Interviewer: How does an antibody grip a surface where acidic and basic side chains sit among exposed hydrophobic ones? That is the problem at this site on secondary thiamine-phosphate synthase enzyme.

The target sequence is: MHSIQIKTGSREAMIDITARLEELLRNQGTTTGLMTIYTPHTTTGLTINEGADPDVCRDILTHLRTMIPHQADFRHAEGNSDAHIKATLFGSSVQVIVHEGRLMLGTWQRIFLGEFDGPRSRTVWVKILG

The starting antibody Fv is: VH: QVQLVQSGAEVKKPGASVKVSCKGSGYTFTALYMHWVRQAPGQRLEWIGEINLQSGLAYYNQKFKGRVTLTVDISASTAYMELSSLRSEDTAVYYCARAEKVKGSDHITYVWGQGTLVTVSS VL: DVVMTQSPLSLPVTPGEPASISCRSSQSILDIGPDATVNWYLQKPGQSPQLLIYGVSNRDSGVPDRFSGSGSGTDFTLKISRVEAEDVGVYYCMQNNRFSLTFGQGTKVEIK

Predicted complex (target, then binder):
Amino acid sequence: MHSIQIKTGSREAMIDITARLEELLRNQGTTTGLMTIYTPHTTTGLTINEGADPDVCRDILTHLRTMIPHQADFRHAEGNSDAHIKATLFGSSVQVIVHEGRLMLGTWQRIFLGEFDGPRSRTVWVKILG
Amino acid sequence: QVQLVQSGAEVKKPGASVKVSCKGSGYTFTALYMHWVRQAPGQRLEWIGEINLQSGLAYYNQKFKGRVTLTVDISASTAYMELSSLRSEDTAVYYCARAEKVKGSDHITYVWGQGTLVTVSS
Amino acid sequence: DVVMTQSPLSLPVTPGEPASISCRSSQSILDIGPDATVNWYLQKPGQSPQLLIYGVSNRDSGVPDRFSGSGSGTDFTLKISRVEAEDVGVYYCMQNNRFSLTFGQGTKVEIK
């Protein structure tokens, strides 16, 4: 199992971690298999979506803020229930097929860590099976 | 809309290096990878490698591994291909090509630079 | 690596007649989806390759409907229903398997 440290710079962000994962795969030399990527944090999420147009990530974050405002009738004492909800919507893990030593992503797909309660230092766990 | 403008023709001696630039303009953000391809006189088009324009991570055709380096300067919107230890058989037109999404579909096409002739002669 | 093999390598044609160029891949390509596919290009002397067909069978904008592409598995074909003088040049098939671009040897189409 591998750990990747991601320093987030704002309260909310979608951080493209694809290059970090490609480099890790290259260093491991696995040619066929499955990469699973997992966030152990309850206020971050992982998703695969379009990375070629930065407006896609911007629109996702903007509309999540509209749907799930920071202040609402929440009972969580830390006051960050919006972050927990957004993390739940993204999910805690993604999987990518490894083929011919590369991550099998669509041309426009990238792997994003969604930060919803930053800035913080965040951990992403990575396991390569095969 | 996307245009790729390459640097001008170069004449080099065997053993030298060459660095070809490929400047993008009219950016669409739909292409994250730049490919480099060459064509020697009378030969087929040959893939050299690709580079992720955001990360700088590059993948190379094994034929060129160890002699080619792909880089990008994001602030200048320019990708570079450097080929070292030049031989006469490296004489070719070198092209950059960037993926472009076909509007309204999941298919891709490529936008090509105009080509850069590199001549290696003793 | 995927090897693309074109035939014929030279195709002299009479204007107005049909032409057909075949391209065979060493591995099946089409099952990966629209990103992993076969394109056809025309290259005239001193020019960069011009896209004719993308995604096996789709004409690029401005390409005349006399050009058509088809294929599946490992076998792909470019057809020109009626060759015109401006169609001379070298035709290339190209595969994109998401990892590399590889090209056929080229087919030189020229007027008899």

Designer: Every structure and binding effect here is computed by a prediction model, not measured. Binder residues carry VH or VL, and numbering is sequential along each chain.

Interviewer: With VH F29I, would the binder hold the target more firmly?

Designer: No, it is predicted to hold about as firmly as before. Neither side chain at this CDR-H1 position makes steady contact. Nearby, VH Y33 trades a hydrogen bond to target E22 for contact with target T107. The parent sequence, our best so far, stays unchanged.

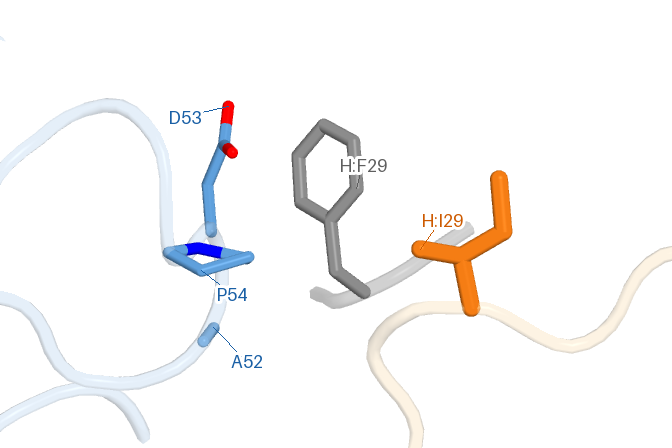
VH F29I is shown with the old side chain in gray, the new in orange, and target A52, D53 and P54 in blue. Each close-up shows one of several predicted models, with close polar atoms joined by dashes; the text goes by what most predictions agree on, which may be fewer bonds.

Interviewer: Does VL R98Q reduce binding?

Designer: No, predicted binding holds. In CDR-L3, glutamine hydrogen-bonds to the backbone of target L105 just as arginine does, suggesting that the positive charge is dispensable. With no gain, the parent sequence keeps arginine.

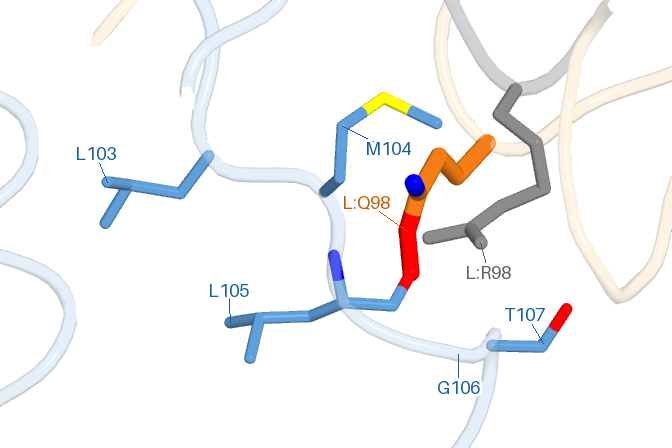
VL R98Q is shown with target L103 through T107.

Interviewer: True or false: VH Y33F strengthens binding.

Designer: False; modelled binding is essentially unchanged. Removing this CDR-H1 hydroxyl removes the hydrogen bond to target E22, and VL F99 loses contact with target H99. Neither interaction seems to count for much in this setting. Tyrosine stays.

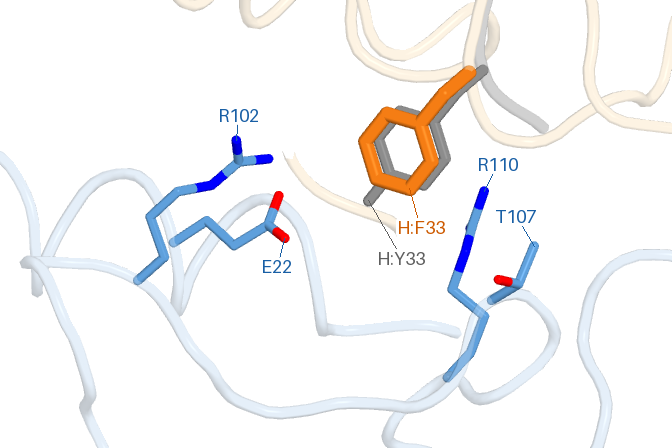
VH Y33F is shown with target E22, R102, T107 and R110.

Interviewer: How's binding affected by VH E100L?

Designer: Negatively, in the prediction, so glutamate stays. This CDR-H3 residue only grazes target W108, and the mutant cannot be placed reliably on the target, so the contacts don't explain the loss.

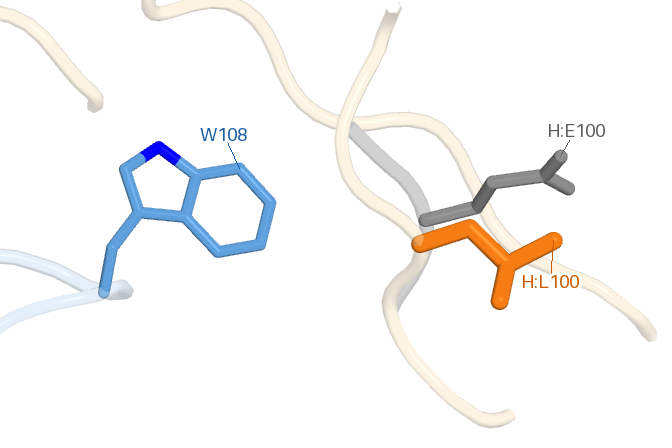
VH E100L is shown with target W108.

Interviewer: Pick the word for the VL D35T mutant's binding: stronger or weaker?

Designer: Weaker, as computed. This CDR-L1 aspartate rests against target T107, hydrogen-bonding to its backbone and side chain. Threonine is neutral and branched, and may be unable to reproduce that arrangement, though the mutant's placement is too uncertain to tell. Aspartate is kept.

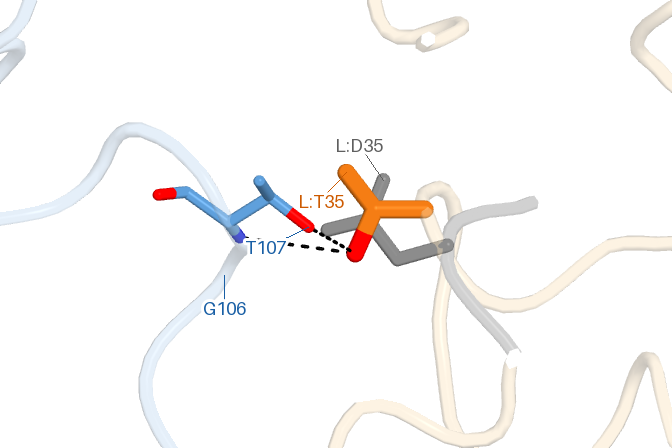
VL D35T is shown with target G106 and T107.

Interviewer: With VH S55R and VH H107G together, would the binder hold on more firmly?

Designer: Yes, a firmer hold is predicted. In CDR-H2, serine touches target A19, while arginine also reaches target R20 and forms a salt bridge with target E23, despite R20's like charge. In CDR-H3, histidine has no steady contact, and glycine just brushes target W108.

Elsewhere, VH Y59 gains contact with target R26, VH A99 with target W108, and VL P34 with target M104, while VL F99 leaves target H99. The changes arrive together, so neither can take the credit alone. Both enter the parent sequence.

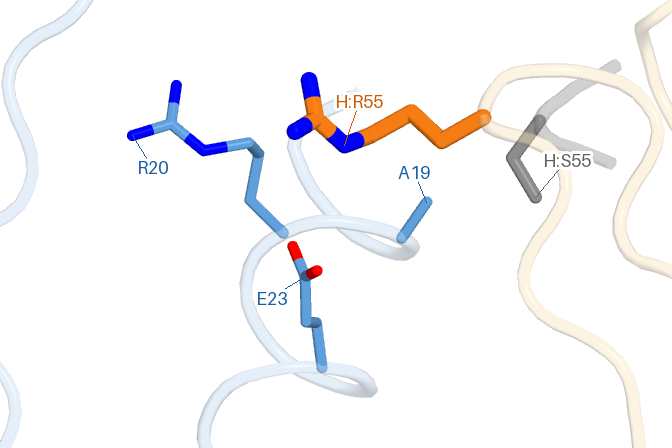
VH S55R is shown with target A19, R20 and E23.

Interviewer: Does VH L57H reduce binding?

Designer: Yes, it sharply reduces predicted binding. This CDR-H2 leucine lies along a target helix, against E22, E23 and R26. Histidine hydrogen-bonds to target R26 but loses the rest of that surface, and VH Y59 loses its own contact there. Charged side chains have hydrocarbon stems, and leucine probably covers them better than a polar ring does. Leucine stays.

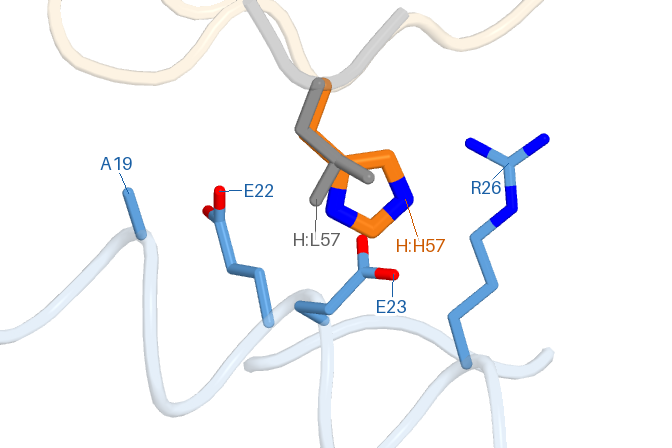
VH L57H is shown with target A19, E22, E23 and R26.

Interviewer: True or false: VH R55Y strengthens binding.

Designer: False; computed binding gets weaker. Tyrosine still touches target A19, and now lies against target D16 and bonds to its backbone. But the contacts with target R20 and E23 go, as does a hydrogen bond from VH N52 to target E22. The rigid ring may unsettle the loop's fit. The parent sequence is unchanged.

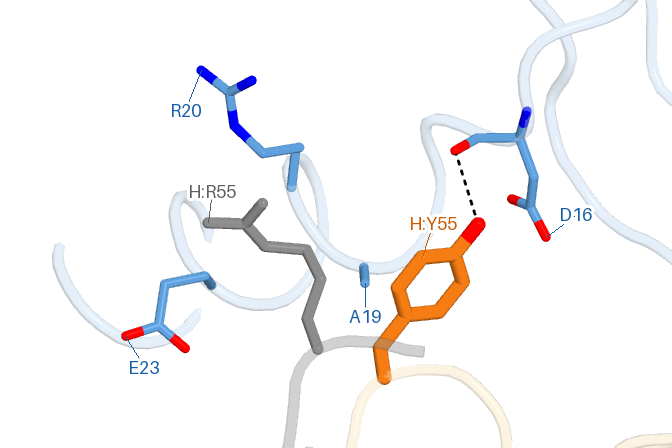
VH R55Y is shown with target D16, A19, R20 and E23.

Interviewer: How's binding affected by VH N52D?

Designer: Positively, according to the prediction. This CDR-H2 position exchanges its hydrogen bond to target E22 for a salt bridge with target R110. VH Y33 switches its hydrogen bond the same way, and VH L32 gains contact with target G51 and R110, while VH A31 lets go of target A52 and R110. Aspartate adds negative charge with little change in shape, which plausibly organizes these loops around the target arginine. It joins the parent sequence.

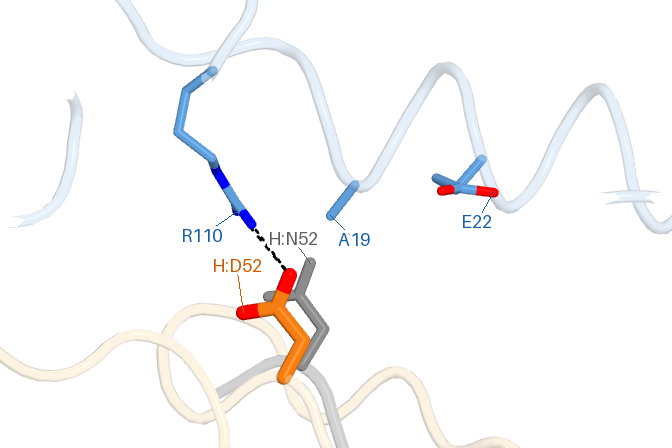
VH N52D is shown with target A19, E22 and R110.

Interviewer: Stronger or weaker: which describes binding with VH R55S?

Designer: Stronger, as modelled. In the current parent sequence, arginine touches target A19 and R20 but no longer has its salt bridge to target E23. Serine only skims target A19. Perhaps a long, positive side chain without an acidic partner costs more than its contacts repay. The return to serine is carried forward.

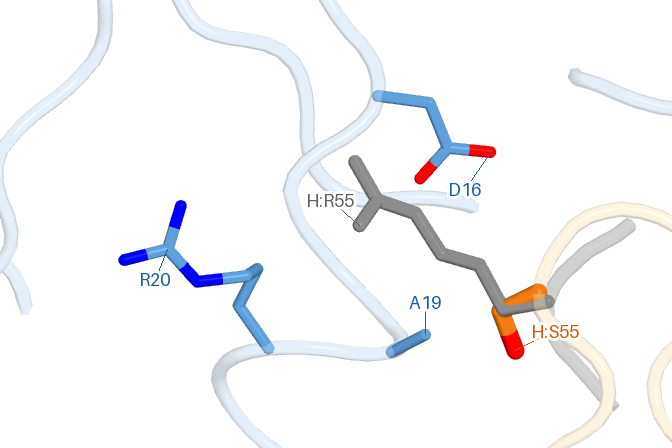
VH R55S is shown with target D16, A19 and R20.

Interviewer: Would VH L32K give a firmer hold?

Designer: No, a far weaker one is predicted. This CDR-H1 leucine nestles against target G51, A52, W108 and R110. Lysine gives up that packing and puts a positive charge beside target R110, a likely source of repulsion. Hydrogen bonds from VH Y33 to target R110 and from VH Y59 to target E22 disappear, and VH D52 ends up near that same glutamate. Added contacts from VL D35 and VL R98 evidently don't compensate. Leucine stays.

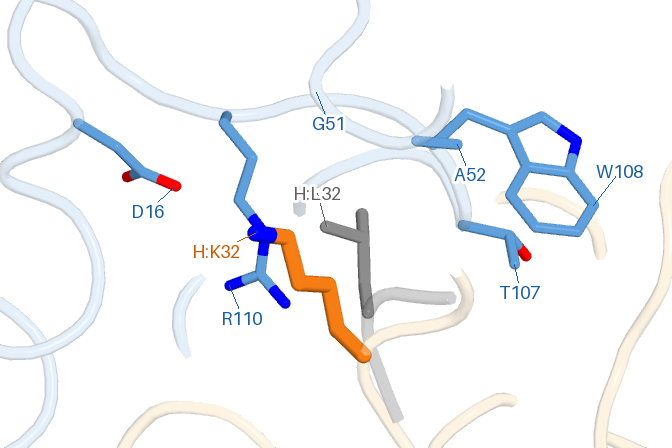
VH L32K is shown with target G51, A52, W108 and R110.

Interviewer: Does VH Y59F reduce binding?

Designer: No, binding is expected to hold. This CDR-H2 ring still lies against target R26 and R102, and the lost hydrogen bond to target E22 appears to matter little. The parent sequence keeps tyrosine.

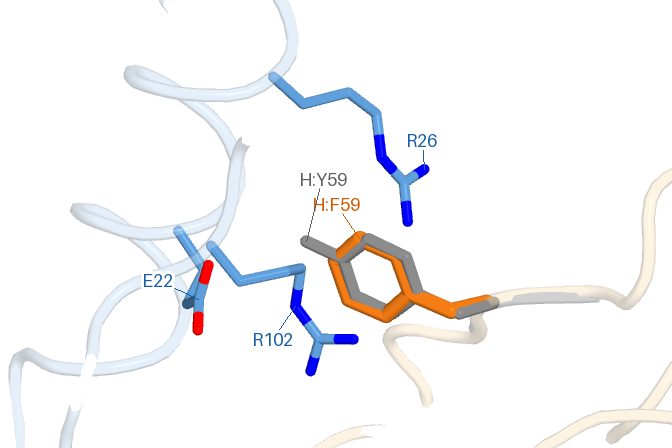
VH Y59F is shown with target E22, R26 and R102.

Interviewer: True or false: VH L32S together with VL D35Y strengthens binding.

Designer: False; predicted binding gets much weaker. Serine reduces leucine's broad packing to a glancing touch on target W108. Tyrosine loses aspartate's hydrogen bonds to target T107, instead lying along target M104 to G106 and bonding to the backbone there. VH Y59 also loses target E22 and R26, although CDR-H3 gains contacts. Either change could be responsible, or both, and neither is kept.

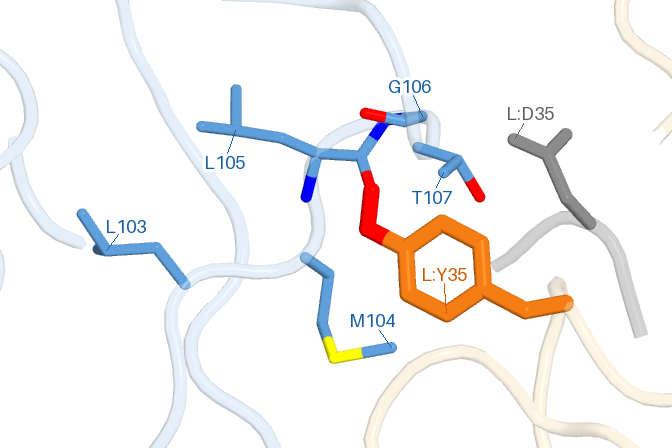
VL D35Y is shown with target L103 through T107.

Interviewer: How's binding affected by VH Y33F in the current parent sequence?

Designer: Negatively, the prediction says. The hydroxyl now bonds to target R110. Phenylalanine only brushes target R102 and R110, and VH L32 loses contact with the latter too. The same change is neutral when the partner is target E22, so the hydroxyl's value seems to depend on its surroundings. Tyrosine stays.

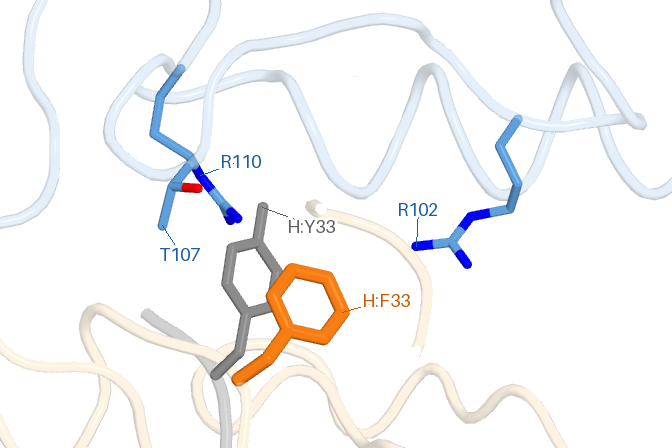
VH Y33F is shown with target R102, T107 and R110.

Interviewer: Which design ranks best overall?

Designer: The one that differs from the start by VH N52D and VH H107G. Its predicted binding is far better than the start's, with moderate confidence in the modelled interface.

Its sequence is: VH: QVQLVQSGAEVKKPGASVKVSCKGSGYTFTALYMHWVRQAPGQRLEWIGEIDLQSGLAYYNQKFKGRVTLTVDISASTAYMELSSLRSEDTAVYYCARAEKVKGSDGITYVWGQGTLVTVSS VL: DVVMTQSPLSLPVTPGEPASISCRSSQSILDIGPDATVNWYLQKPGQSPQLLIYGVSNRDSGVPDRFSGSGSGTDFTLKISRVEAEDVGVYYCMQNNRFSLTFGQGTKVEIK

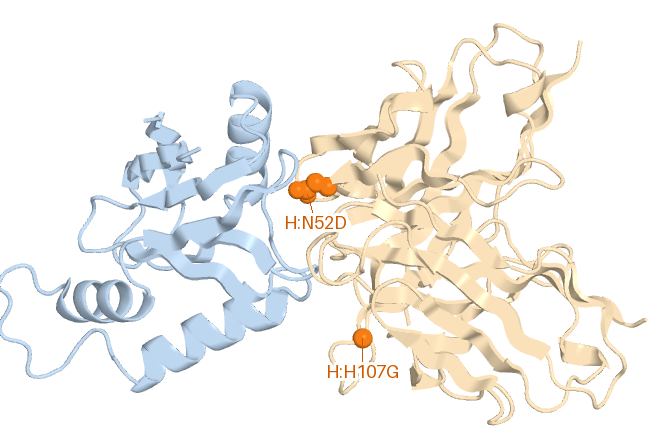
The final complex is shown with the target in pale blue, the binder in pale orange, and VH N52D and VH H107G as orange spheres.

Interviewer: So what does this target want from a binder?

Designer: Around target R110, the predictions favor an aspartate at VH 52, a tyrosine with its hydroxyl at VH 33, and a hydrophobic leucine at VH 32. Along the target helix, they favor leucine at VH 57 and, once VH D52 is present, a small serine at VH 55, while either tyrosine or phenylalanine serves at VH 59. They also favor aspartate at VL 35 for bonding to target T107.

The modelled interface further includes CDR-H3 against target W108, VL F99 against target R102 to M104, and salt bridges from VH E50 to target R102 and from VH K101 to target E50, though their individual worth is untested.

The predictions argue against lysine at VH 32, tyrosine at VH 55, histidine at VH 57, leucine at VH 100 and threonine at VL 35. Here, a new hydrogen bond looks like a poor trade for well-fitted packing.